# Designing a nanobody against a EutP/PduV family GTP-binding protein

The target is a EutP/PduV family GTP-binding protein from Enterococcaceae.

Target sequence: MKKRILIVGPNQKHNILIAEAIEHTNRPIRKVANISYTDETIIVPSAYLESPWMHKHIISLQQNASKVLFLVPIPSSKKTYPPNFAHVLRVPVIGVAIYETKENRIAQQQMAKKILEEIGCTTQQVFLDLDNEEIRVFAEKIR

Starting nanobody, numbered sequentially along the chain: QVQLQESGGGLVQAGGSLRLSCAASGNIFSRITIGWYRQAPGKEREFVAAIRSDGSTNYADSVKGRFTISRDNAKNTVYLQMNSLKPEDTAVYYCASLALNYWGQGTQVTVSS

Backbone model:
């Protein structure tokens, strides 16, 4: 049985967007307050990152996943992950920076790399625009 | 799975022009953003230009008005037209997809004064 991809991030709209691309479906995934299971994904509510108590649930869930995506919006105005959080997980973690604007990509890429390093995502880094075709290509690659 | 290959580098006098090409293998080329990056000796790699799947473009301030990025989806190729070249443009130029973490091998551009 193929394990699901665990999706974690501080912006629930981004979490759902990535999950929908992975699912290869036109049906919208509904926003709910609890952990959601789809055919290919496990979606952690963005509020879980806001509470250190809830971080333990993320660590428990990753054991049921083939890989984990840590989504990071760029620019980011506040820290939402514990330092080195990716290092406490035992499955592969992909750091996914999501550019919300078309601003200067060099400055945004330097910021994104620094944030990903702080949360422990140093070996697998991905930098996505909010461009539906690019997101779908990424989703196809990681399924 | 996807491979990127740069070509068109070389030696040119200041004020001259070069056109770089970035050829991609595979059928996903038209769906992704391709960017050009450059690295001069002893310096960090820097952004030059990018073109998105919808054709929109973005440029570093240092090249605006001189460089033009374009794409030909039928040929799976992205071009960087570099006009009014300066010695400061001397670098190895790379094309890349950041989303897929694919990088070409690089092509040397040398601008002599």
């Amino acid at each position: 049985m193929k394990k699901r991809i665990l999706i974690v991030g501080p912006n629930q709209k981004h979490n759902i967007l990535i999950a929908e691309a992975i699912e290869h479906t036109n049906r919208p995934i509904r926003k709910v307050a609890n952990i959601s299971y789809t055919d290919e994904t496990i979606i952690v509510p963005s509020a879980y990152l806001e509470s250190p108590w809830m971080h333990k649930h993320i660590i428990s869930l990753q054991q049921n996943a083939s890989k984990v995506l840590f989504l990071v919006p760029i620019p980011s105005s506040k820290k939402t992950y514990p330092p080195n959080f990716a290092h406490v997980l035992r499955v592969p973690v992909i750091g996914v920076a999501i550019y919300e604007t078309k601003e200067n990509r060099i400055a945004q890429q330097q910021m994104a790399k620094k944030i990903l390093e702080e949360i422990g995502c140093t070996t697998q880094q991905v930098f996505l625009d909010l461009d539906n075709e690019e997101i779908r290509v990424f989703a196809e690659k990681i399924r | 799975q996807v491979q990127l290959q740069e070509s068109g580098g070389g030696l040119v006098q200041a004020g001259g022009s070069l056109r770089l090409s970035c050829a991609a293998s595979g059928n996903i080329f038209s769906r992704i953003t391709i960017g050009w990056y450059r690295q001069a000796p002893g310096k960090e790699r820097e952004f030059v230009a990018a073109i998105r799947s919808d054709g929109s473009t973005n440029y570093a301030d240092s090249v605006k008005g001189r460089f033009t990025i374009s794409r030909d989806n039928a040929k799976n190729t992205v071009y960087l037209q570099m006009n009014s070249l300066k010695p400061e443009d001397t670098a190895v130029y790379y094309c890349a997809s950041l989303a897929l973490n694919y990088w070409g091998q690089g092509t040397q551009v040398t601008v002599s004064s």

Every structure and every verdict on binding here is a prediction, not a measurement.

## CDR1 and CDR3 around the target's Val137

What does Ile28→Tyr do in the binder's CDR1, where the isoleucine rests against the target's Val137?

By the model, the variant is more likely to bind, and it becomes the reference, the design that further changes build on and are compared with. Tyr28 only grazes Val137, and the binder's Ser53 loses its hydrogen bond to the target's Asp131, so the contacts do not explain the gain.

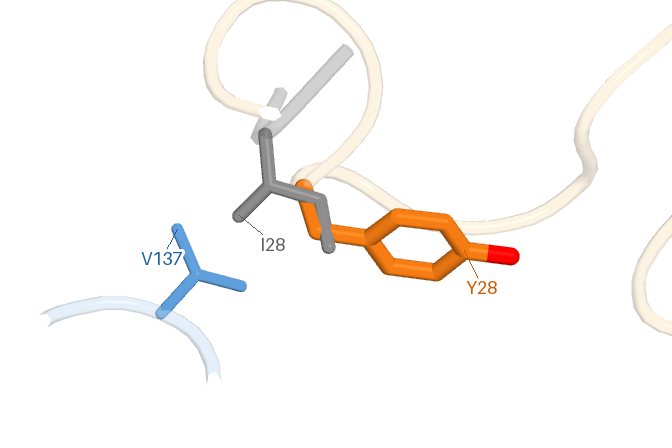
Ile28→Tyr beside the target's Val137, with the old side chain in gray, the new one in orange and the target in blue. Throughout, dashed lines are the polar contacts of just the one model drawn; a bond that most other predictions lack is treated as absent in the text.

In CDR3, Leu100 lies against the target's Val137 and Lys141 and makes a backbone hydrogen bond to that lysine. How does Leu100→Asp fare?

Predicted binding becomes far less likely, so Leu100 stays. The model cannot place this variant with confidence. Although an aspartate could in principle pair with Lys141, the site probably needs a nonpolar side chain, and burying a carboxylate beside a valine is costly.

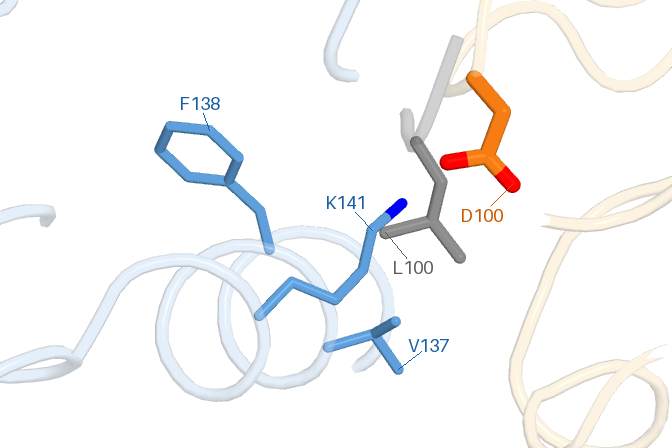
Leu100→Asp with the target's Val137, Phe138 and Lys141.

The binder's Ile32, in CDR1, also touches the target's Val137. What follows from Ile32→His?

The model finds this design much less likely to bind, and the reference keeps Ile32. No reliable arrangement of the complex emerges. A flat, polar imidazole may be a poor substitute for a branched hydrocarbon next to valine.

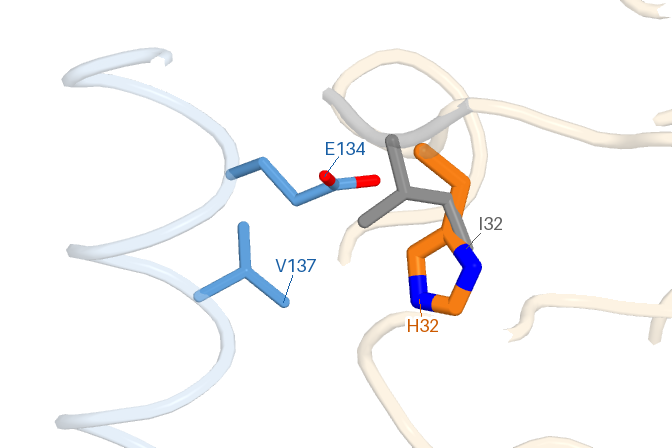
Ile32→His, laid onto the reference's pose, with the target's Glu134 and Val137.

## CDR2 and the charged patch

In the reference, Arg52 of CDR2 forms a salt bridge with the target's Asp129 and sits near the like charge of its Arg105. What is the effect of Arg52→Tyr?

The computed chance of binding hardly moves, and the change is not kept. Tyr52 lies against the target's Lys102, Arg105 and Asp129 and hydrogen-bonds to Arg105. Elsewhere on the binder, Tyr28 settles onto Val137, while Thr33 and Ser56 gain hydrogen bonds to Asp129 and Lys102, respectively. These contacts may simply make up for the lost salt bridge.

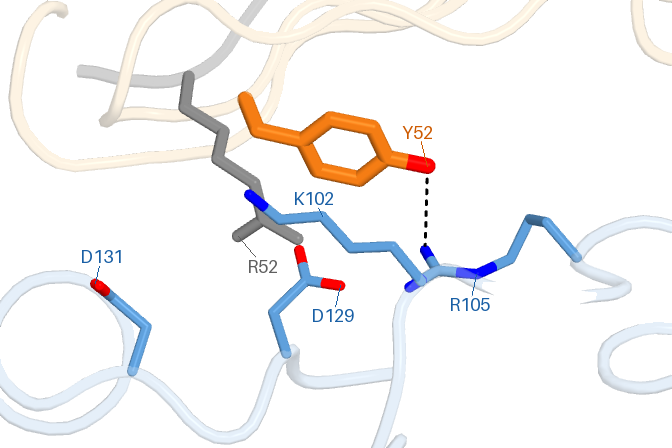
Arg52→Tyr among the target's Lys102, Arg105, Asp129 and Asp131.

## CDR3 between strand and helix

The binder's Ala99 pairs backbone to backbone with Phe127 in a target strand and touches Glu134 in a target helix. Its neighbor Leu100 meets that helix at Val137 and Lys141. What happens when one step combines Ala99→Ser and Leu100→Phe?

Together they make binding more likely in the model, and both enter the reference. Ser99 keeps the backbone pairing and adds hydrogen bonds to Glu134 and the backbone of Phe127. Phe100 nestles among the target's Val126, Glu134, Val137, Phe138 and Lys141, without the leucine's backbone hydrogen bond.

The binder also shifts. Its Tyr28 now leans on Val137 and Lys141, and its Arg52 gains a salt bridge to the target's Asp131. Its Phe47 leaves the target's Ile106, and its Leu98 loses a backbone hydrogen bond with Phe127. The ring plausibly fills a largely nonpolar hollow while the hydroxyl satisfies nearby polar groups, but neither change can be credited alone.

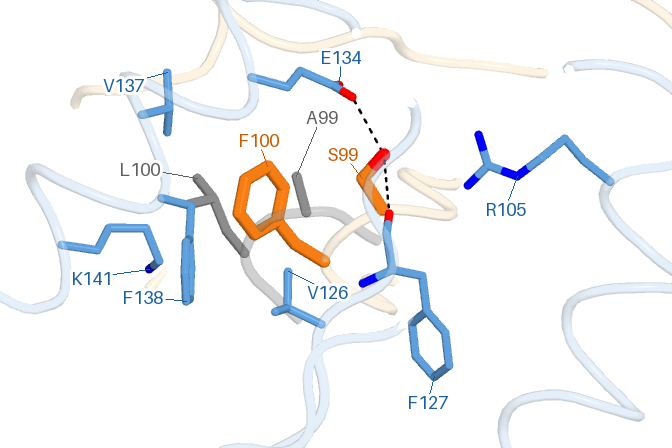
Ala99→Ser and Leu100→Phe with the target's Arg105, Val126, Phe127, Glu134, Val137, Phe138 and Lys141.

## CDR1 and CDR2 facing acidic residues

How does the design respond to Ile32→Arg, at the CDR1 isoleucine that contacts the target's Val137?

It is predicted to be far less likely to bind, and Ile32 remains. The model offers no trustworthy pose. Despite the target's Glu134 nearby, a long, charged side chain seems to suit this spot no better than histidine, which suggests a need for compact, nonpolar packing.

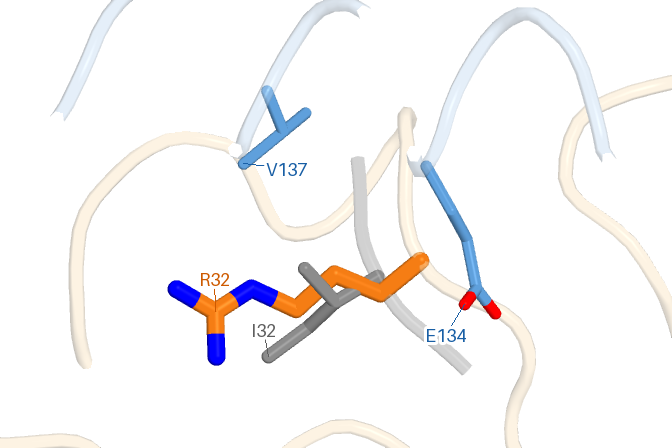
Ile32→Arg near the target's Glu134 and Val137.

The binder's Arg52 now bridges to the target's Asp129 and Asp131, close to its positively charged Lys102. Where does Arg52→Asn lead?

The model rates binding about as likely as before, so the reference stands. Asn52 merely brushes Lys102 and forms no salt bridge. Perhaps exposed charge pairs are worth little here, or relief from the repulsion with Lys102 offsets their loss.

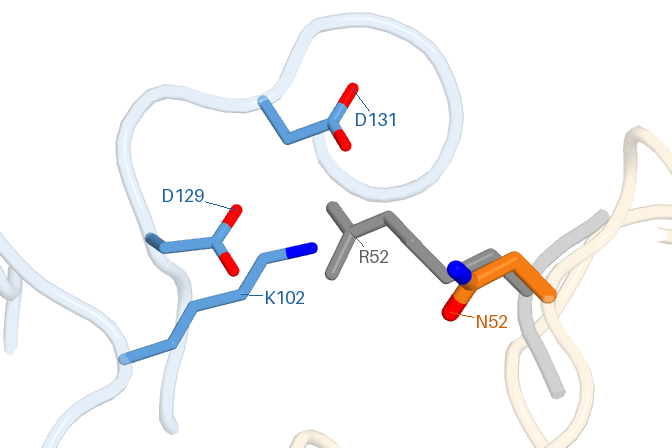
Arg52→Asn with the target's Lys102, Asp129 and Asp131.

Arg31 in CDR1 lies along the target's Glu133 and Val137 and forms salt bridges with Glu133 and Glu140. What comes of Arg31→Asn?

The modelled likelihood of binding falls sharply, and Arg31 is retained. Asn31 still touches Val137 and hydrogen-bonds to Glu133, and the binder's Tyr28 picks up contact with Glu140. The salt bridges are gone, however, and a short, neutral amide probably cannot replace them.

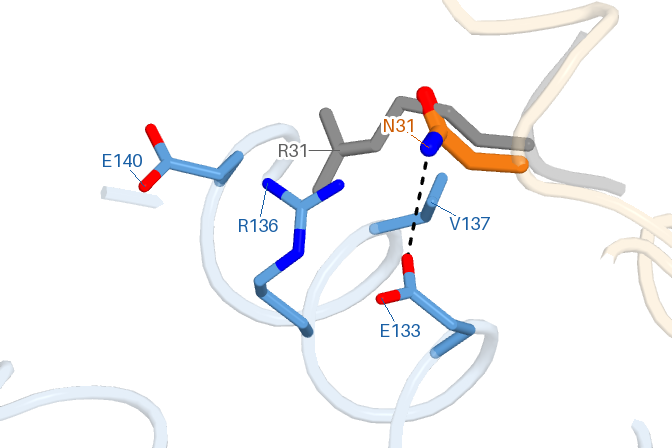
Arg31→Asn facing the target's Glu133, Arg136, Val137 and Glu140.

## CDR3 at the hollow beside the target's Phe138

The binder's Phe100 sits among the target's Val126, Glu134, Val137, Phe138 and Lys141, while Asn101 beside it touches the target's Phe127. What do Phe100→Asn and Asn101→Arg do together?

They leave the design much less likely to bind, by the model, and neither is adopted. The pose is too uncertain to read contacts from. Losing the ring is a plausible cause, though this step cannot separate that from adding the arginine.

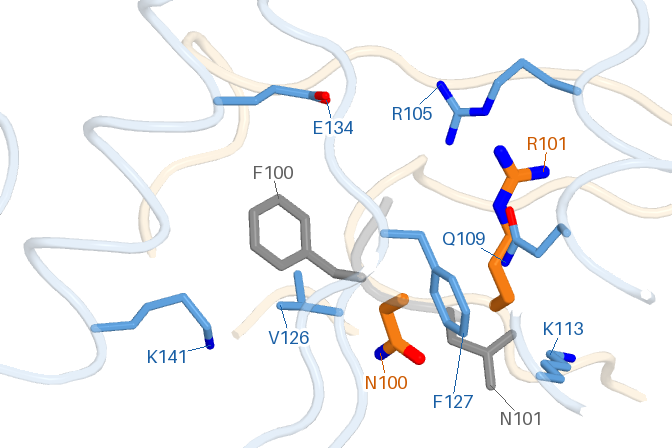
Phe100→Asn and Asn101→Arg, laid onto the reference's pose, with target residues including Lys113, Val126, Phe127 and Lys141.

What if Phe100→Asp alone replaces the ring that lies between the target's Val126, Val137, Phe138 and Lys141?

Binding is computed to be far less likely, so Phe100 stays. The variant finds no convincing position on the target. Aspartate has now fared badly in place of both leucine and phenylalanine, suggesting that any attraction to Lys141 cannot repay the lost hydrophobic contact.

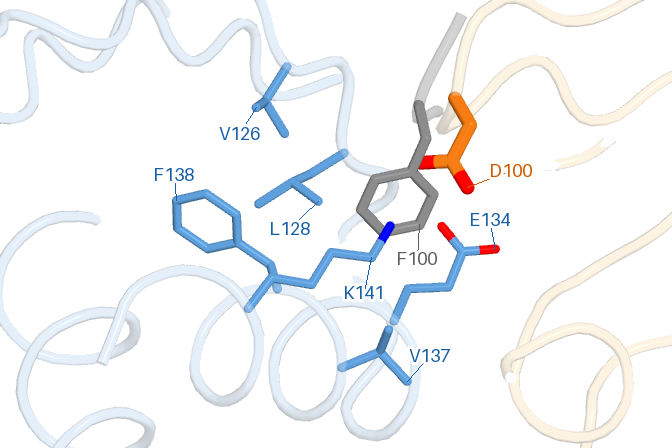
Phe100→Asp with the target's Val126, Leu128, Glu134, Val137, Phe138 and Lys141.

And what of Phe100→Asn by itself, in the same hollow, with the binder's Asn101 left in place?

The predicted chance of binding drops steeply, and the reference is unchanged. Again the model settles on no dependable pose. This change is thus damaging without Asn101→Arg, whose own effect remains unknown. Because asparagine is neutral, the trouble at position 100 probably goes beyond charge to the loss of nonpolar bulk.

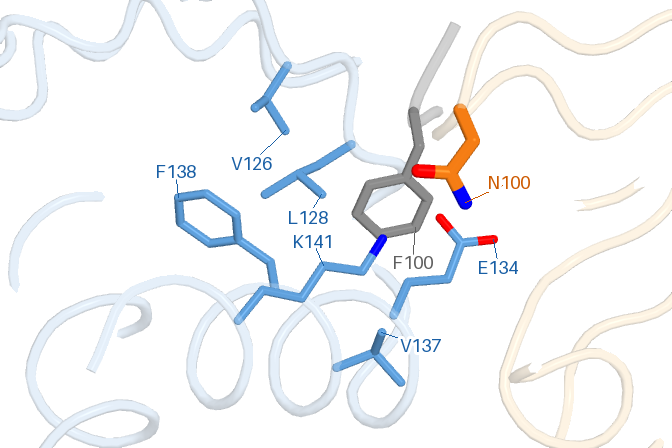
Phe100→Asn with the target's Val126, Leu128, Glu134, Val137, Phe138 and Lys141.

## CDR2 at the loops, CDR1 along the helix

What does Arg52→His do to CDR2, where the arginine pairs with the target's Asp129 and Asp131 near Lys102?

The model sees little difference in how likely binding is, and Arg52 is carried forward. His52 makes no consistent contact with the target, which supports the idea that the arginine's salt bridges bring little net benefit.

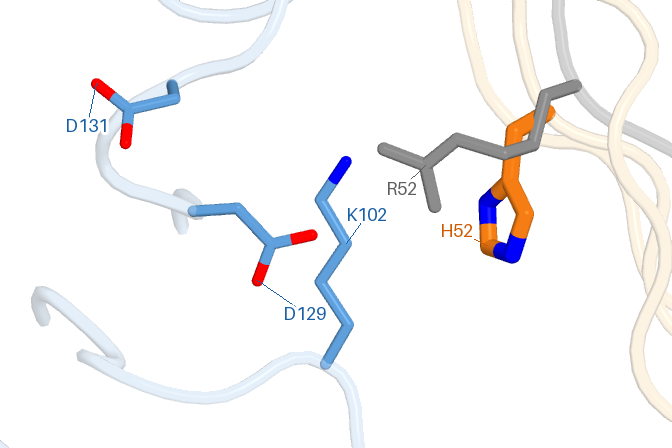
Arg52→His beside the target's Lys102, Asp129 and Asp131.

The binder's Tyr28 rests on the target's Val137 and Lys141. What happens when Tyr28→Phe removes its hydroxyl?

By the model, the two designs are about equally likely to bind, so the reference keeps tyrosine. Phe28 touches the same residues, although the binder's Arg52 loses its salt bridge to the target's Asp131. The ring appears to supply the useful contact, with the hydroxyl adding little.

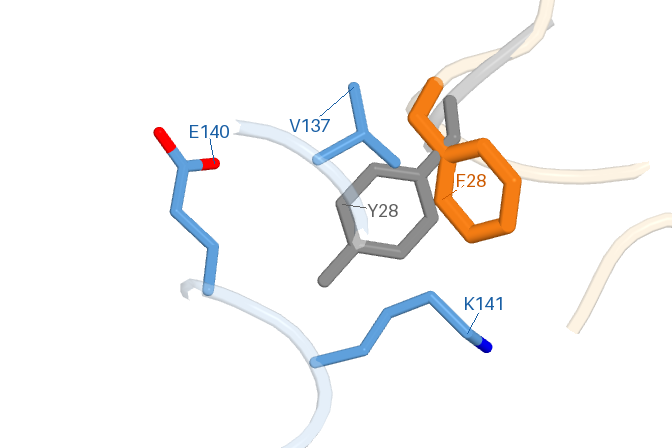
Tyr28→Phe with the target's Val137, Glu140 and Lys141.

Arg52→Lys keeps the positive charge of the binder residue that bridges to the target's Asp129 and Asp131 beside Lys102. How does it compare?

This variant is more likely to bind, according to the model, and becomes the reference. Yet Lys52 makes neither salt bridge and remains close to the like charge of Lys102. The contacts leave this improvement unexplained.

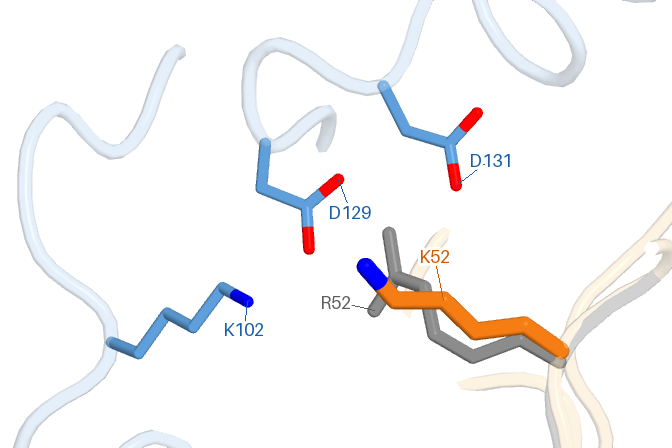
Arg52→Lys near the target's Lys102, Asp129 and Asp131.

What does Arg31→Lys do in CDR1, where the arginine touches the target's Glu133 and Val137, pairs with Glu133 and Glu140, and lies near Arg136?

Modelled binding becomes far less likely, and Arg31 stays. Lys31 retains only the contact with Val137, while the binder's Tyr28 gains one with Glu140. As with asparagine, the salt bridges vanish. Positive charge alone seems insufficient, probably because engaging these glutamates takes arginine's reach and broad guanidinium group.

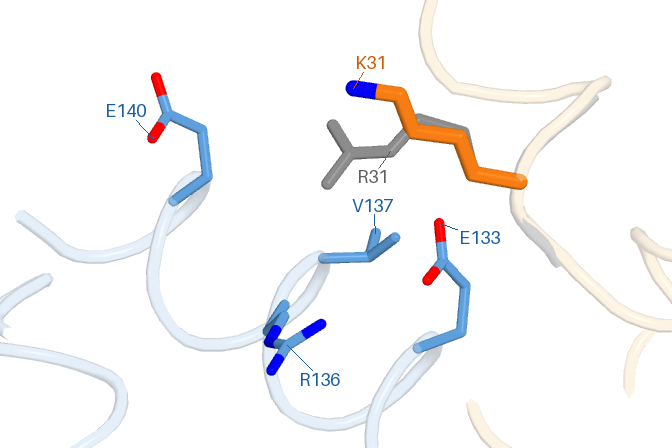
Arg31→Lys facing the target's Glu133, Arg136, Val137 and Glu140.

## The whole interface

The best design carries Ile28→Tyr, Arg52→Lys, Ala99→Ser and Leu100→Phe. The model is confident of its interface and finds it far more likely to bind than the starting nanobody.

Final sequence: QVQLQESGGGLVQAGGSLRLSCAASGNYFSRITIGWYRQAPGKEREFVAAIKSDGSTNYADSVKGRFTISRDNAKNTVYLQMNSLKPEDTAVYYCASLSFNYWGQGTQVTVSS

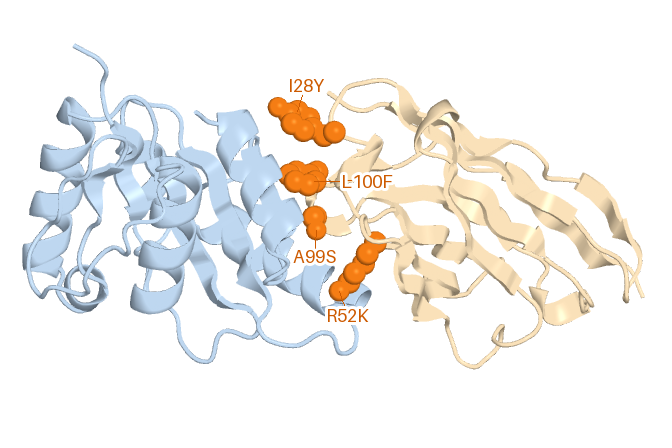
The final complex, with the target in pale blue, the binder in pale orange and the side chains that differ from the start as orange spheres.

The predictions favor a binder that covers the target's Val137 and the adjoining hollow with nonpolar side chains: an aromatic ring at binder position 28, isoleucine at 32 and a large hydrophobic residue at 100. Phe100 is favored together with Ser99, which hydrogen-bonds to the target's Phe127 backbone and Glu134. At binder position 31, they favor arginine specifically, paired with the target's Glu133 and Glu140.

Binder position 52 is tolerant, with lysine doing best for reasons that are unclear. What the predictions argue against is aspartate or asparagine at 100, histidine or arginine at 32, and trading Arg31 for asparagine or even lysine.